Antibody Fv variants against a nuclear receptor domain-containing protein from Sauria

The surface this antibody Fv covers is a mix of helix and loop on its target, a nuclear receptor domain-containing protein from Sauria. The helices present nonpolar side chains, a tyrosine and lysines, while the neighboring loops add polar groups and exposed backbone. All structures and outcomes here are computed, so a prediction, not an assay, decides each verdict.

Target sequence: EESGEKTCAVCGDRASGYHFHVMTCEGCKGFFRRTVLKGIQFTCPFTQSCPVTKAKRRQCQACRYKKCLAVGMRKDS

Starting design: VH: QVQLVQSGAEVKKPGASVKVSCKASGYLSDRDFMNWMRQAPGQGLEWMGWILGDGLLITYADKFQGRVTFTLDTSISTAYMELSRLRSDDTAVYYCAREIVKYNALDYWGQGTLVTVSS VL: DVVMTQSPLSLPVTLGQPASISCRSSQSVLNRNGYTYLHWYLQKPGQSPQLLIYLVSKRASGVPDRFSGSGSGTDFTLKISRVEAEDVGVYYCMQGLQTPYTFGQGTKLEIK

The two are predicted to dock like this:
Amino acid sequence: EESGEKTCAVCGDRASGYHFHVMTCEGCKGFFRRTVLKGIQFTCPFTQSCPVTKAKRRQCQACRYKKCLAVGMRKDS
Amino acid sequence: QVQLVQSGAEVKKPGASVKVSCKASGYLSDRDFMNWMRQAPGQGLEWMGWILGDGLLITYADKFQGRVTFTLDTSISTAYMELSRLRSDDTAVYYCAREIVKYNALDYWGQGTLVTVSS
Amino acid sequence: DVVMTQSPLSLPVTLGQPASISCRSSQSVLNRNGYTYLHWYLQKPGQSPQLLIYLVSKRASGVPDRFSGSGSGTDFTLKISRVEAEDVGVYYCMQGLQTPYTFGQGTKLEIK
């Protein structure tokens, strides 16, 4: 019954562990994997400063991806 | 250290297009943005937009949307900016610059490419 | 768009004397991550701009310690403690919080 909450470095949701070298939730893990593996291109419809939170992470995929990179997510090569 | 070497000066007529290249001497990181700016003679700097090194994020400043295209050729570590439907007020020095995504700062700049648009 | 306003636009300075350049943004450039995306560049005569100060106060590699940056909110200052001949050029502040990235009008520093 040890409590210890880890948070996603990208969105602040409950993290599931280290993925792509960063502590993330399952959502941001899957998002990053799909984006880089499929080569999905995104465009921000605003000013590239959209909040990336659990509640808002789906509102701008470009800003979510930028934040994934900013916190250090990378695929191994 | 990264060096960015741009293509040479261009003279164009109104209505034409220009494509400026920006070659990185080191590895062009897929985690960094290449930004494009311009500077009209005797004027300040104007941001035109950016492309992420993996090509997955592109942003054009609204003023240039529809006239500018950014592309990459990663096999030769080169970024390109193409500006179409040129007019005389597009006369400027065009710069590429690398942005480290963590800080949003432009840490290495190319030498600039003068594009002159005259009839 | 975030408007960046510099003063003065022209700055004649005697060698060895201090210089100060002000930059004001039309809105805060502080991000939720704690970074304030305010940067300074120097464009020496005939050269492309070079990064001088990033994140308000951090000196870029190779920048002498006579250059310092400060500020918060919307008001920022670049200081040169003792102006050298090599400091001549146009200084620009820039905000990198949101697109379009925007620059101040520039401050031309000259030796009088």
């Amino acid at each position: 019954e040890e409590s210890g909450e880890k948070t996603c470095a990208v969105c602040g949701d409950r993290a599931s562990g280290y993925h792509f070298h960063v502590m993330t939730c399952e959502g941001c893990k899957g998002f990053f994997r799909r984006t880089v593996l499929k080569g999905i291109q995104f465009t921000c419809p605003f000013t590239q400063s959209c909040p990336v939170t659990k509640a808002k992470r789906r509102q701008c995929q470009a800003c979510r991806y930028k934040k994934c990179l900013a916190v250090g997510m990378r695929k191994d090569s | 250290q990264v060096q960015l070497v741009q293509s040479g000066a261009e003279v164009k007529k109104p209505g034409a297009s220009v494509k400026v290249s920006c070659k990185a001497s080191g590895y062009l990181s897929d985690r960094d943005f290449m930004n494009w700016m311009r500077q009209a003679p005797g004027q300040g700097l104007e941001w035109m937009g950016w492309i992420l090194g993996d090509g997955l994020l592109i942003t054009y400043a609204d003023k240039f949307q529809g006239r500018v295209t950014f592309t990459l050729d990663t096999s030769i570590s080169t970024a390109y900016m193409e500006l179409s439907r040129l007019r005389s007020d597009d006369t400027a020095v065009y710069y590429c610059a690398r942005e480290i995504v963590k800080y949003n700062a432009l840490d290495y700049w190319g030498q600039g490419t003068l594009v002159t648009v005259s009839s | 768009d975030v408007v960046m306003t510099q003063s003065p636009l022209s700055l004649p300075v005697t060698l060895g004397q201090p210089a100060s350049i002000s930059c004001r943004s039309s809105q805060s450039v502080l991000n939720r991550n704690g970074y304030t995306y305010l940067h300074w560049y120097l464009q020496k005569p005939g050269q492309s701009p070079q990064l001088l100060i990033y994140l308000v106060s951090k000196r870029a590699s190779g920048v002498p310690d006579r250059f310092s940056g400060s500020g918060s909110g919307t008001d920022f200052t670049l200081k040169i403690s003792r102006v050298e001949a090599e400091d001549v050029g146009v200084y620009y502040c820039m905000q990198g919080l949101q697109t379009p990235y925007t620059f101040g009008q520039g401050t031309k520093l000259e030796i009088k």

Numbering is sequential along each chain and follows no antibody scheme. Each mutant is made from and compared with the reference, the best design so far, which at first is the starting design.

The first mutant is heavy-chain Arg31Ile + Ile58Ser + Val101Thr. In the reference, Arg31 hydrogen-bonds to the backbone of target Leu69 and Met73, Ile58 rests on target Gln41, and Val101 lies against target Lys66 and Leu69. With these substitutions, the Fv is predicted to bind far more loosely. No reliable bound arrangement emerges, and the loss cannot be assigned to any one change.

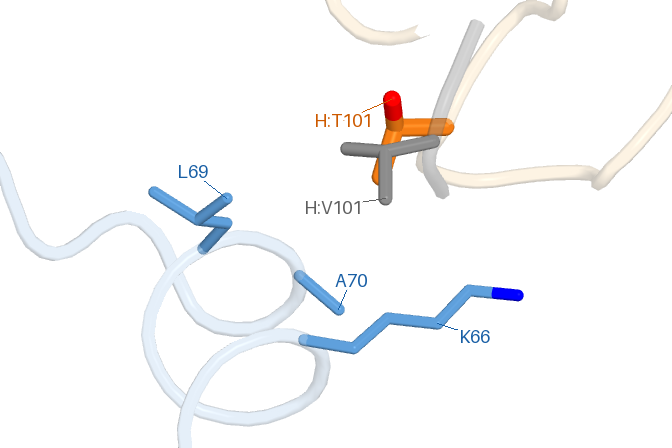
Heavy-chain Val101Thr laid onto the reference pose near target Lys66, Leu69 and Ala70, with the old side chain gray, the new one orange and target residues blue. Each close-up shows one of several predicted models, with close polar atoms joined by dashes; the text goes by what most predictions agree on, which may be fewer bonds.

Heavy-chain Arg31Ser + Leu56Tyr + Ile58Asp alters two of the same positions along with Leu56, a CDR-H2 residue nestled against target Thr35, Gly39 and Tyr65. The computed call is far worse, with no dependable placement on the target. Serine probably lacks arginine's reach and tyrosine may crowd the leucine site, but neither is tested separately.

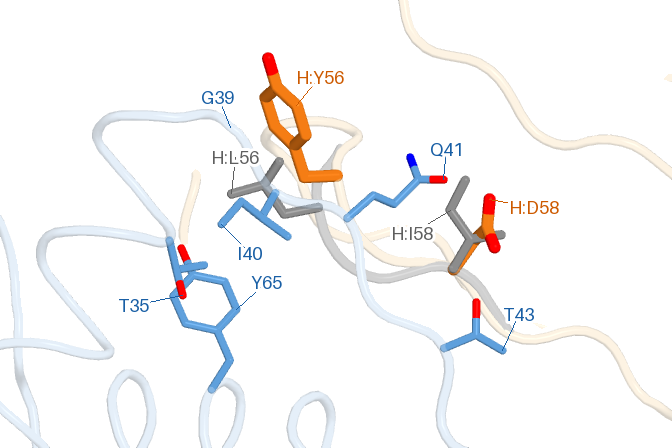
Heavy-chain Leu56Tyr + Ile58Asp laid onto the reference pose near target Thr35, Gly39, Gln41 and Tyr65.

Heavy-chain Thr59Asn replaces a CDR-H2 threonine that hydrogen-bonds to target Gln48. The predicted verdict is an impaired binder. The complex is too uncertain to show new contacts. Asparagine can also form hydrogen bonds, so the difficulty may lie in its size or shape.

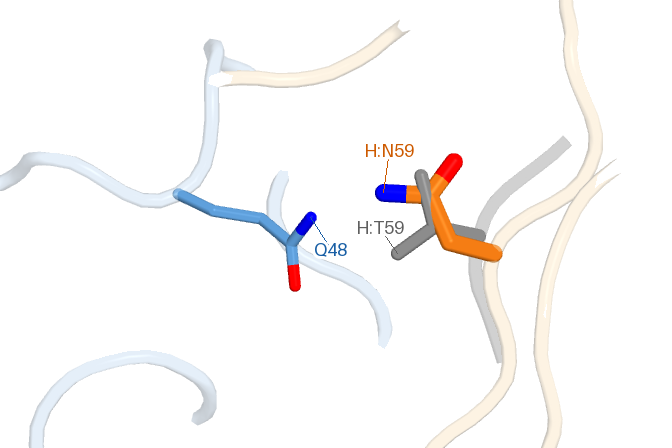
Heavy-chain Thr59Asn beside target Gln48.

Heavy-chain Thr59Tyr + heavy-chain Val101Tyr + light-chain Gln98Ser changes the residues that meet target Gln48, target Lys66 and Leu69, and target Thr47, respectively. Checked in silico, it looks like a downgrade. Its binding position is unresolved. Two bulky rings in place of small branched side chains could obstruct the fit, though the light-chain change may also contribute.

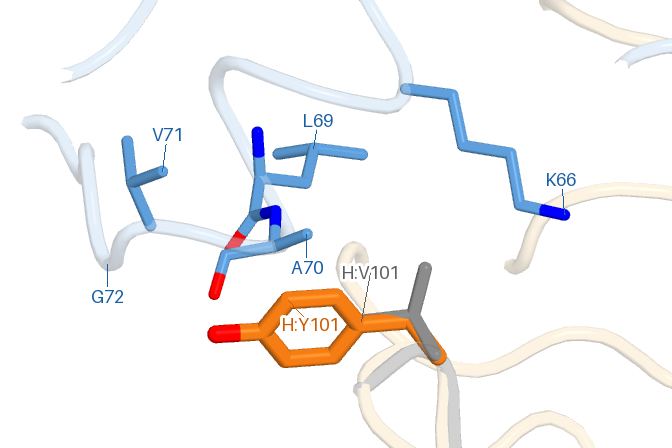
Heavy-chain Val101Tyr laid onto the reference pose near target Lys66, Leu69 and Ala70.

Heavy-chain Arg31Asp + Phe33Met + Leu56Phe replaces the backbone-binding arginine, the ring lying against target Lys66, and the leucine beside target Thr35 and Tyr65. The combination seems to hurt predicted binding badly, and no trustworthy complex results. Aspartate cannot donate hydrogen bonds as arginine does, which is one plausible cause among the three changes.

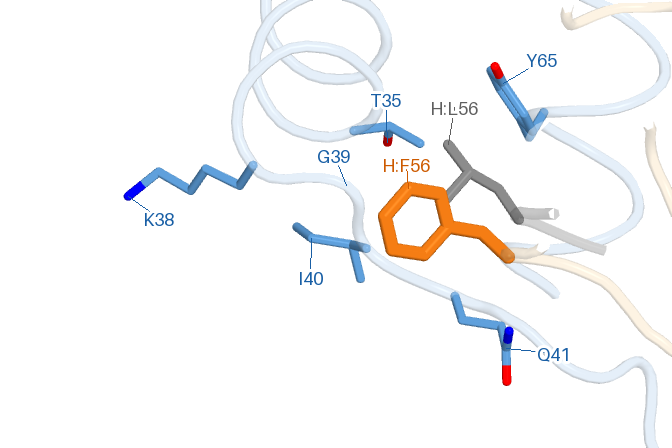
Heavy-chain Leu56Phe laid onto the reference pose near target Thr35, Gly39, Ile40 and Tyr65.

Heavy-chain Asn104Glu changes a CDR-H3 residue that only grazes target Lys66. Once it is in place, the Fv is predicted to bind more tightly. Glu104 forms a salt bridge with that lysine, suggesting that a longer, negatively charged side chain turns a marginal contact into a useful one. This mutant becomes the reference.

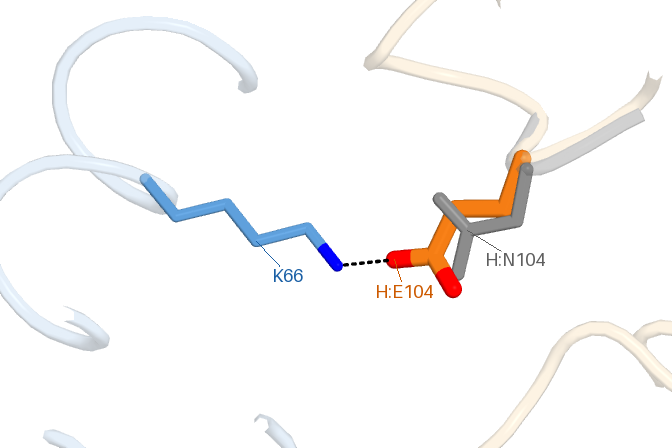
Heavy-chain Asn104Glu beside target Lys66.

Heavy-chain Met34Ile affects a CDR-H1 residue with no consistent target contact. The computed call is no real difference. Isoleucine also stays clear of the target, so this exchange of nonpolar side chains probably leaves the binding surface intact. The reference keeps methionine.

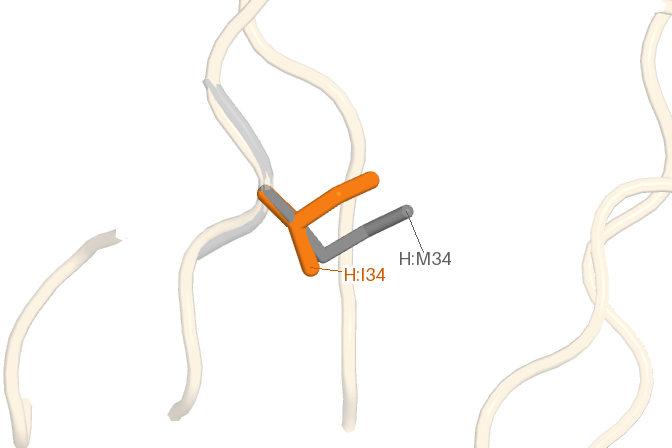
Heavy-chain Met34Ile, with no target residue close enough to draw.

Heavy-chain Leu56Thr shortens a side chain that, in the current reference, touches target Thr35, Gly39, Ile40, Gln41 and Tyr65. In silico, this looks like a downgrade. Threonine keeps the backbone-to-backbone hydrogen bond with target Phe42 but loses contact with target Thr35 and Gln41, and heavy-chain Phe33 no longer rests on target Lys66. The smaller, more polar residue probably fills the site less well.

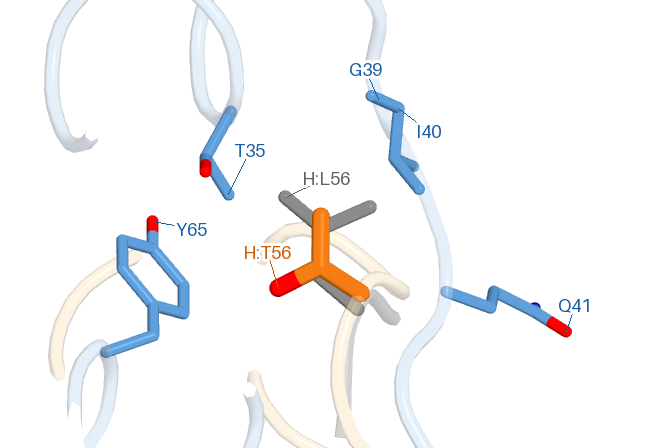
Heavy-chain Leu56Thr among target Thr35, Gly39, Ile40, Gln41 and Tyr65.

Heavy-chain Arg31Ala + heavy-chain Glu104Leu + light-chain Leu97Val replaces the arginine bonded to the target backbone, the glutamate paired with target Lys66, and a leucine that brushes target Gln48 and Ser49. The predicted verdict is a severely impaired binder, with no settled position on the target. Alanine and leucine cannot make the polar interactions they replace, a likely explanation, although the separate costs are unknown.

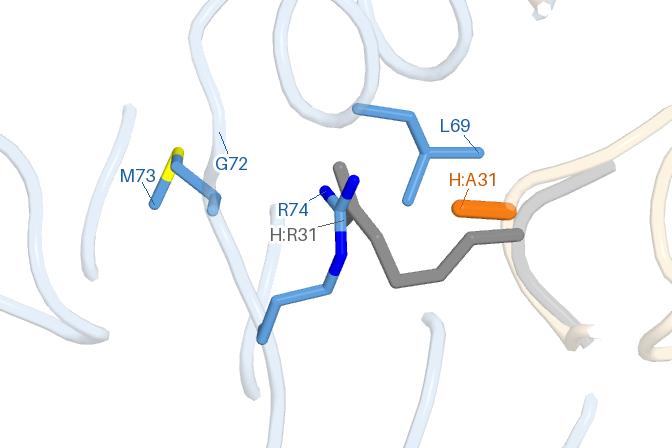
Heavy-chain Arg31Ala near target Leu69, Gly72, Met73 and Arg74.

Heavy-chain Thr59Ser takes a methyl group off the residue hydrogen-bonded to target Gln48. It seems binding-neutral in the prediction and is not carried forward. Serine makes only a glancing contact with that glutamine, so the hydrogen bond appears dispensable. This supports reading the earlier asparagine result as a problem of fit.

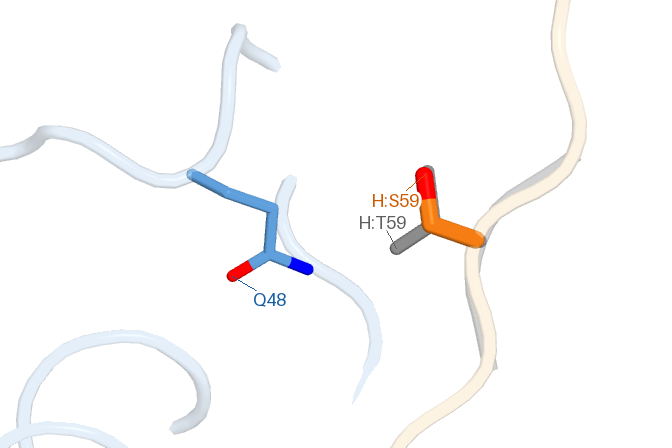
Heavy-chain Thr59Ser beside target Gln48.

Heavy-chain Phe33Tyr adds a hydroxyl to the CDR-H1 ring that lies against target Lys66. With this substitution, the Fv is expected to bind far more loosely. No reliable complex is available to explain why. The ring tip may sit where a hydroxyl finds neither room nor a hydrogen-bond partner.

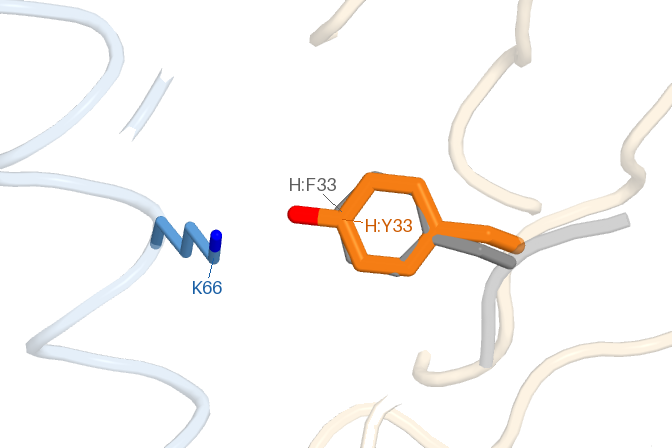
Heavy-chain Phe33Tyr beside target Lys66.

Heavy-chain Leu56Ile + light-chain Asn33Glu + light-chain Leu97His changes the leucine beside target Thr35 and Tyr65, a CDR-L1 asparagine without a consistent target contact, and the CDR-L3 leucine skimming target Gln48 and Ser49. The computed call is better, and this mutant becomes the reference.

Light-chain Glu33 lies against target Lys67 and forms a salt bridge with it. Heavy-chain Ile56 gives up contact with target Ile40 and Gln41, while light-chain His97 remains marginal. Elsewhere, the backbone of heavy-chain Ile58 gains a hydrogen bond to target Thr43 and heavy-chain Glu104 settles against target Lys66, but heavy-chain Thr59 loses its bond to target Gln48 and light-chain Thr99 its contact there. The new charge pair is the likeliest source of the gain, though it is not isolated.

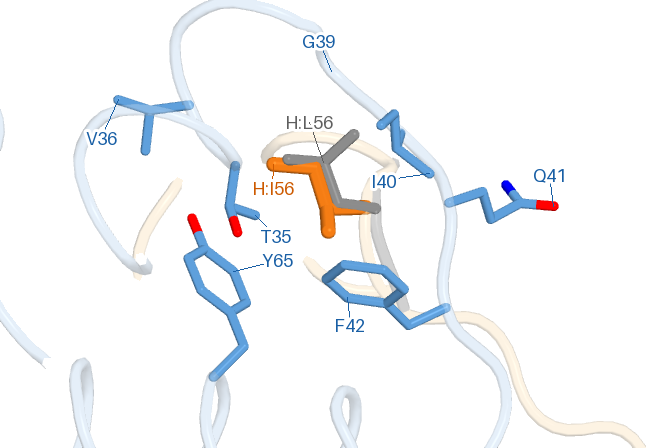
Heavy-chain Leu56Ile among target Thr35, Gly39, Ile40, Phe42 and Tyr65.

Heavy-chain Ile56Leu + light-chain His97Leu + light-chain Tyr101His restores both leucines and replaces a tyrosine that only grazes target Lys66. The outgoing isoleucine touches target Thr35, Gly39 and Tyr65, and the outgoing histidine brushes target Gln48 and Ser49. Checked in silico, the mutant looks like an upgrade, and it becomes the reference.

Heavy-chain Leu56 regains target Ile40, light-chain Leu97 rests on target Ser49, and light-chain His101 has no lasting target contact. The contacts just gained by heavy-chain Ile58 and Glu104 disappear, as does a hydrogen bond from light-chain Gln98 to target Thr47. Better leucine packing may outweigh those losses, or removing the tyrosine may help indirectly. The contacts do not settle which.

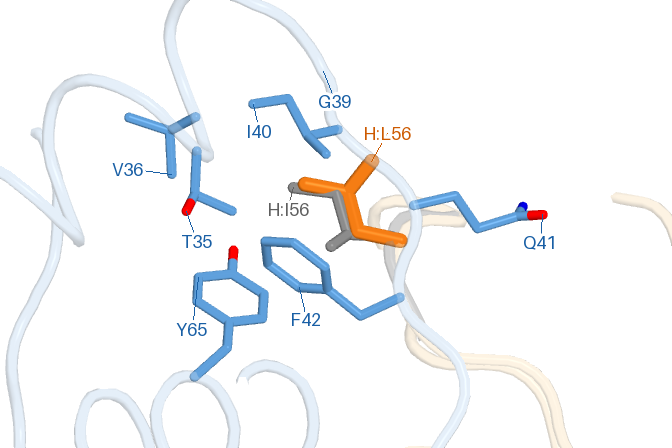
Heavy-chain Ile56Leu among target Thr35, Gly39, Ile40, Phe42 and Tyr65.

Heavy-chain Phe33Asp + heavy-chain Leu57Trp + light-chain Thr99Asn spans three loops. Phe33 lies on target Lys66, Leu57 sits among target Phe42, Ala62, Tyr65 and Lys66, and Thr99 hydrogen-bonds to the backbone of target Thr47. The set seems to hurt modelled binding severely and yields no credible complex. Tryptophan may be too large for the leucine's niche, and an acid near the lysine does not rescue the combination.

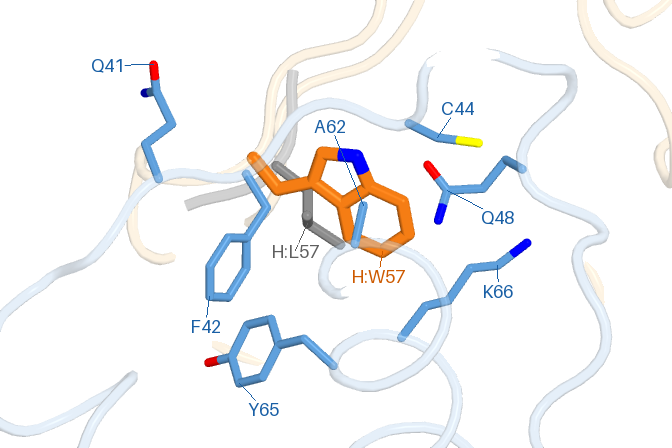
Heavy-chain Leu57Trp laid onto the reference pose among target Phe42, Ala62, Tyr65 and Lys66.

Heavy-chain Arg31Lys exchanges one positive residue for another, where arginine bonds to the backbone of target Leu69 and Met73 and lies against target Gly72 and Arg74. With lysine in place, the Fv is predicted to bind more loosely. The hydrogen bonds are gone, and lysine touches target Arg74 with their like charges close together. The position therefore seems to depend on arginine's guanidinium group, for which charge alone is no substitute.

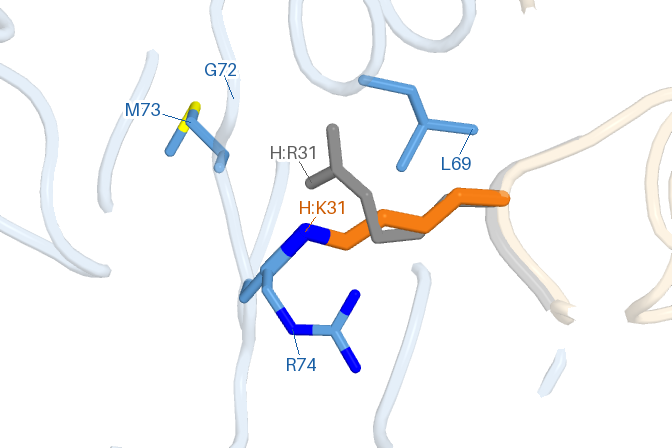
Heavy-chain Arg31Lys near target Leu69, Gly72, Met73 and Arg74.

Heavy-chain Ile100Ser changes a CDR-H3 residue that has no regular contact with the target. The computed call is worse. Serine makes none either, while heavy-chain Ile58 gains a backbone hydrogen bond to target Thr43 and heavy-chain Val101 reaches target Ala70. These contacts do not explain the decline. Isoleucine may support the loop's shape from within the antibody.

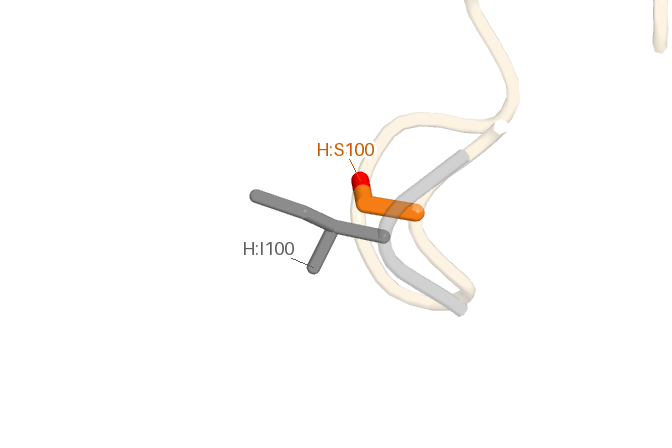
Heavy-chain Ile100Ser, with no target residue close enough to draw.

Heavy-chain Asp54Tyr + Leu57Asn + Thr59Ser lies wholly in CDR-H2. Asp54 hydrogen-bonds to target Tyr65, Leu57 fills the niche beside target Phe42 and Ala62, and Thr59 now only brushes target Gln48. The predicted verdict is a greatly impaired binder whose placement is uncertain. Since Thr59Ser alone is neutral in an earlier reference, suspicion falls on losing the aspartate's bond, making the leucine polar, or both.

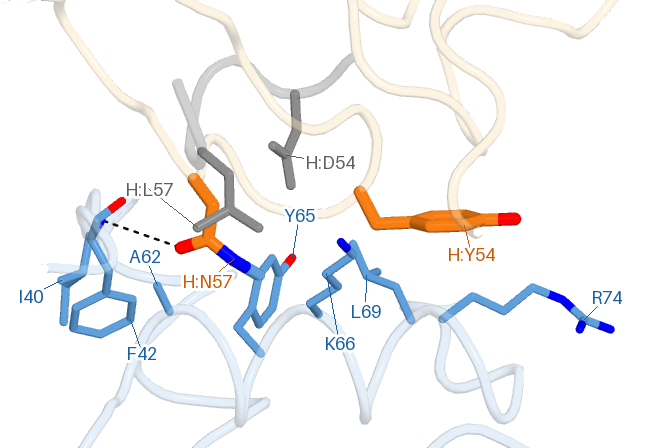
Heavy-chain Asp54Tyr + Leu57Asn near target Phe42, Ala62, Tyr65, Lys66 and Arg74.

Light-chain Leu97Asn puts an amide where leucine rests on target Ser49. In silico, it looks like a wash, and the reference keeps leucine. Asparagine lightly touches target Thr47, Gln48 and Ser49, while light-chain Arg32 gains a hydrogen bond to the backbone of target Ser49. That bond may offset the lost packing, or the position may simply matter little.

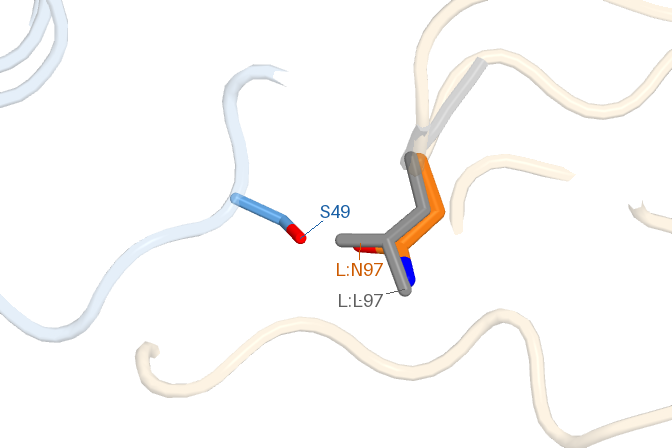
Light-chain Leu97Asn beside target Ser49.

The best design overall differs from the start by heavy-chain Asn104Glu + light-chain Asn33Glu + light-chain Tyr101His. Its predicted binding is far better than that of the start, and its interface is modelled with moderate confidence.

Final design: VH: QVQLVQSGAEVKKPGASVKVSCKASGYLSDRDFMNWMRQAPGQGLEWMGWILGDGLLITYADKFQGRVTFTLDTSISTAYMELSRLRSDDTAVYYCAREIVKYEALDYWGQGTLVTVSS VL: DVVMTQSPLSLPVTLGQPASISCRSSQSVLNREGYTYLHWYLQKPGQSPQLLIYLVSKRASGVPDRFSGSGSGTDFTLKISRVEAEDVGVYYCMQGLQTPHTFGQGTKLEIK

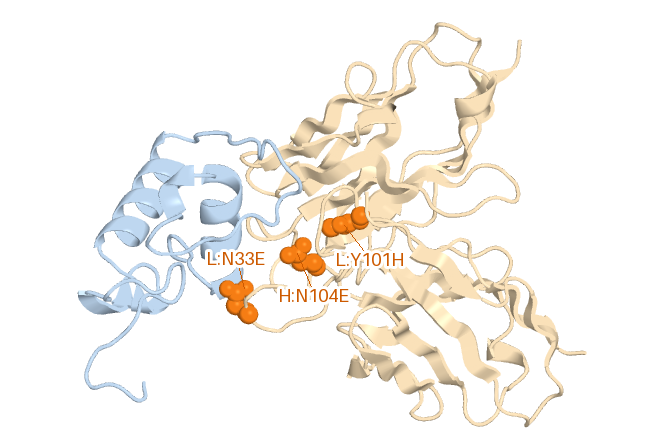
The whole final complex, with the target pale blue, the binder pale orange and side chains that differ from the start shown as orange spheres.

The predictions favor a binder that combines close nonpolar packing with acids facing the target's helical lysines. Heavy-chain Leu52, Leu56 and Leu57 surround target Tyr65, and heavy-chain Phe33, Trp50 and Val101 lie against target Lys66. Heavy-chain Glu104 pairs with that lysine, a benefit seen in isolation, while light-chain Glu33 pairs with target Lys67, with support only from a combined mutant. Heavy-chain position 31 calls for arginine to bond with the backbone of target Leu69 and Met73. Further hydrogen bonds join heavy-chain Asp54 to target Tyr65, the CDR-H2 backbone to target Gln41 and Phe42, and light-chain Thr99 to target Thr47.

On the heavy chain, the predictions argue against lysine at 31, tyrosine at 33, threonine at 56, asparagine at 59 and serine at 100, even though that last position has no steady contact with the target. Aromatic residues at heavy-chain 56, 57 and 101 are also suspect, but appear only alongside other substitutions. Heavy-chain Met34Ile, heavy-chain Thr59Ser and light-chain Leu97Asn are tolerated, with little expected change in binding.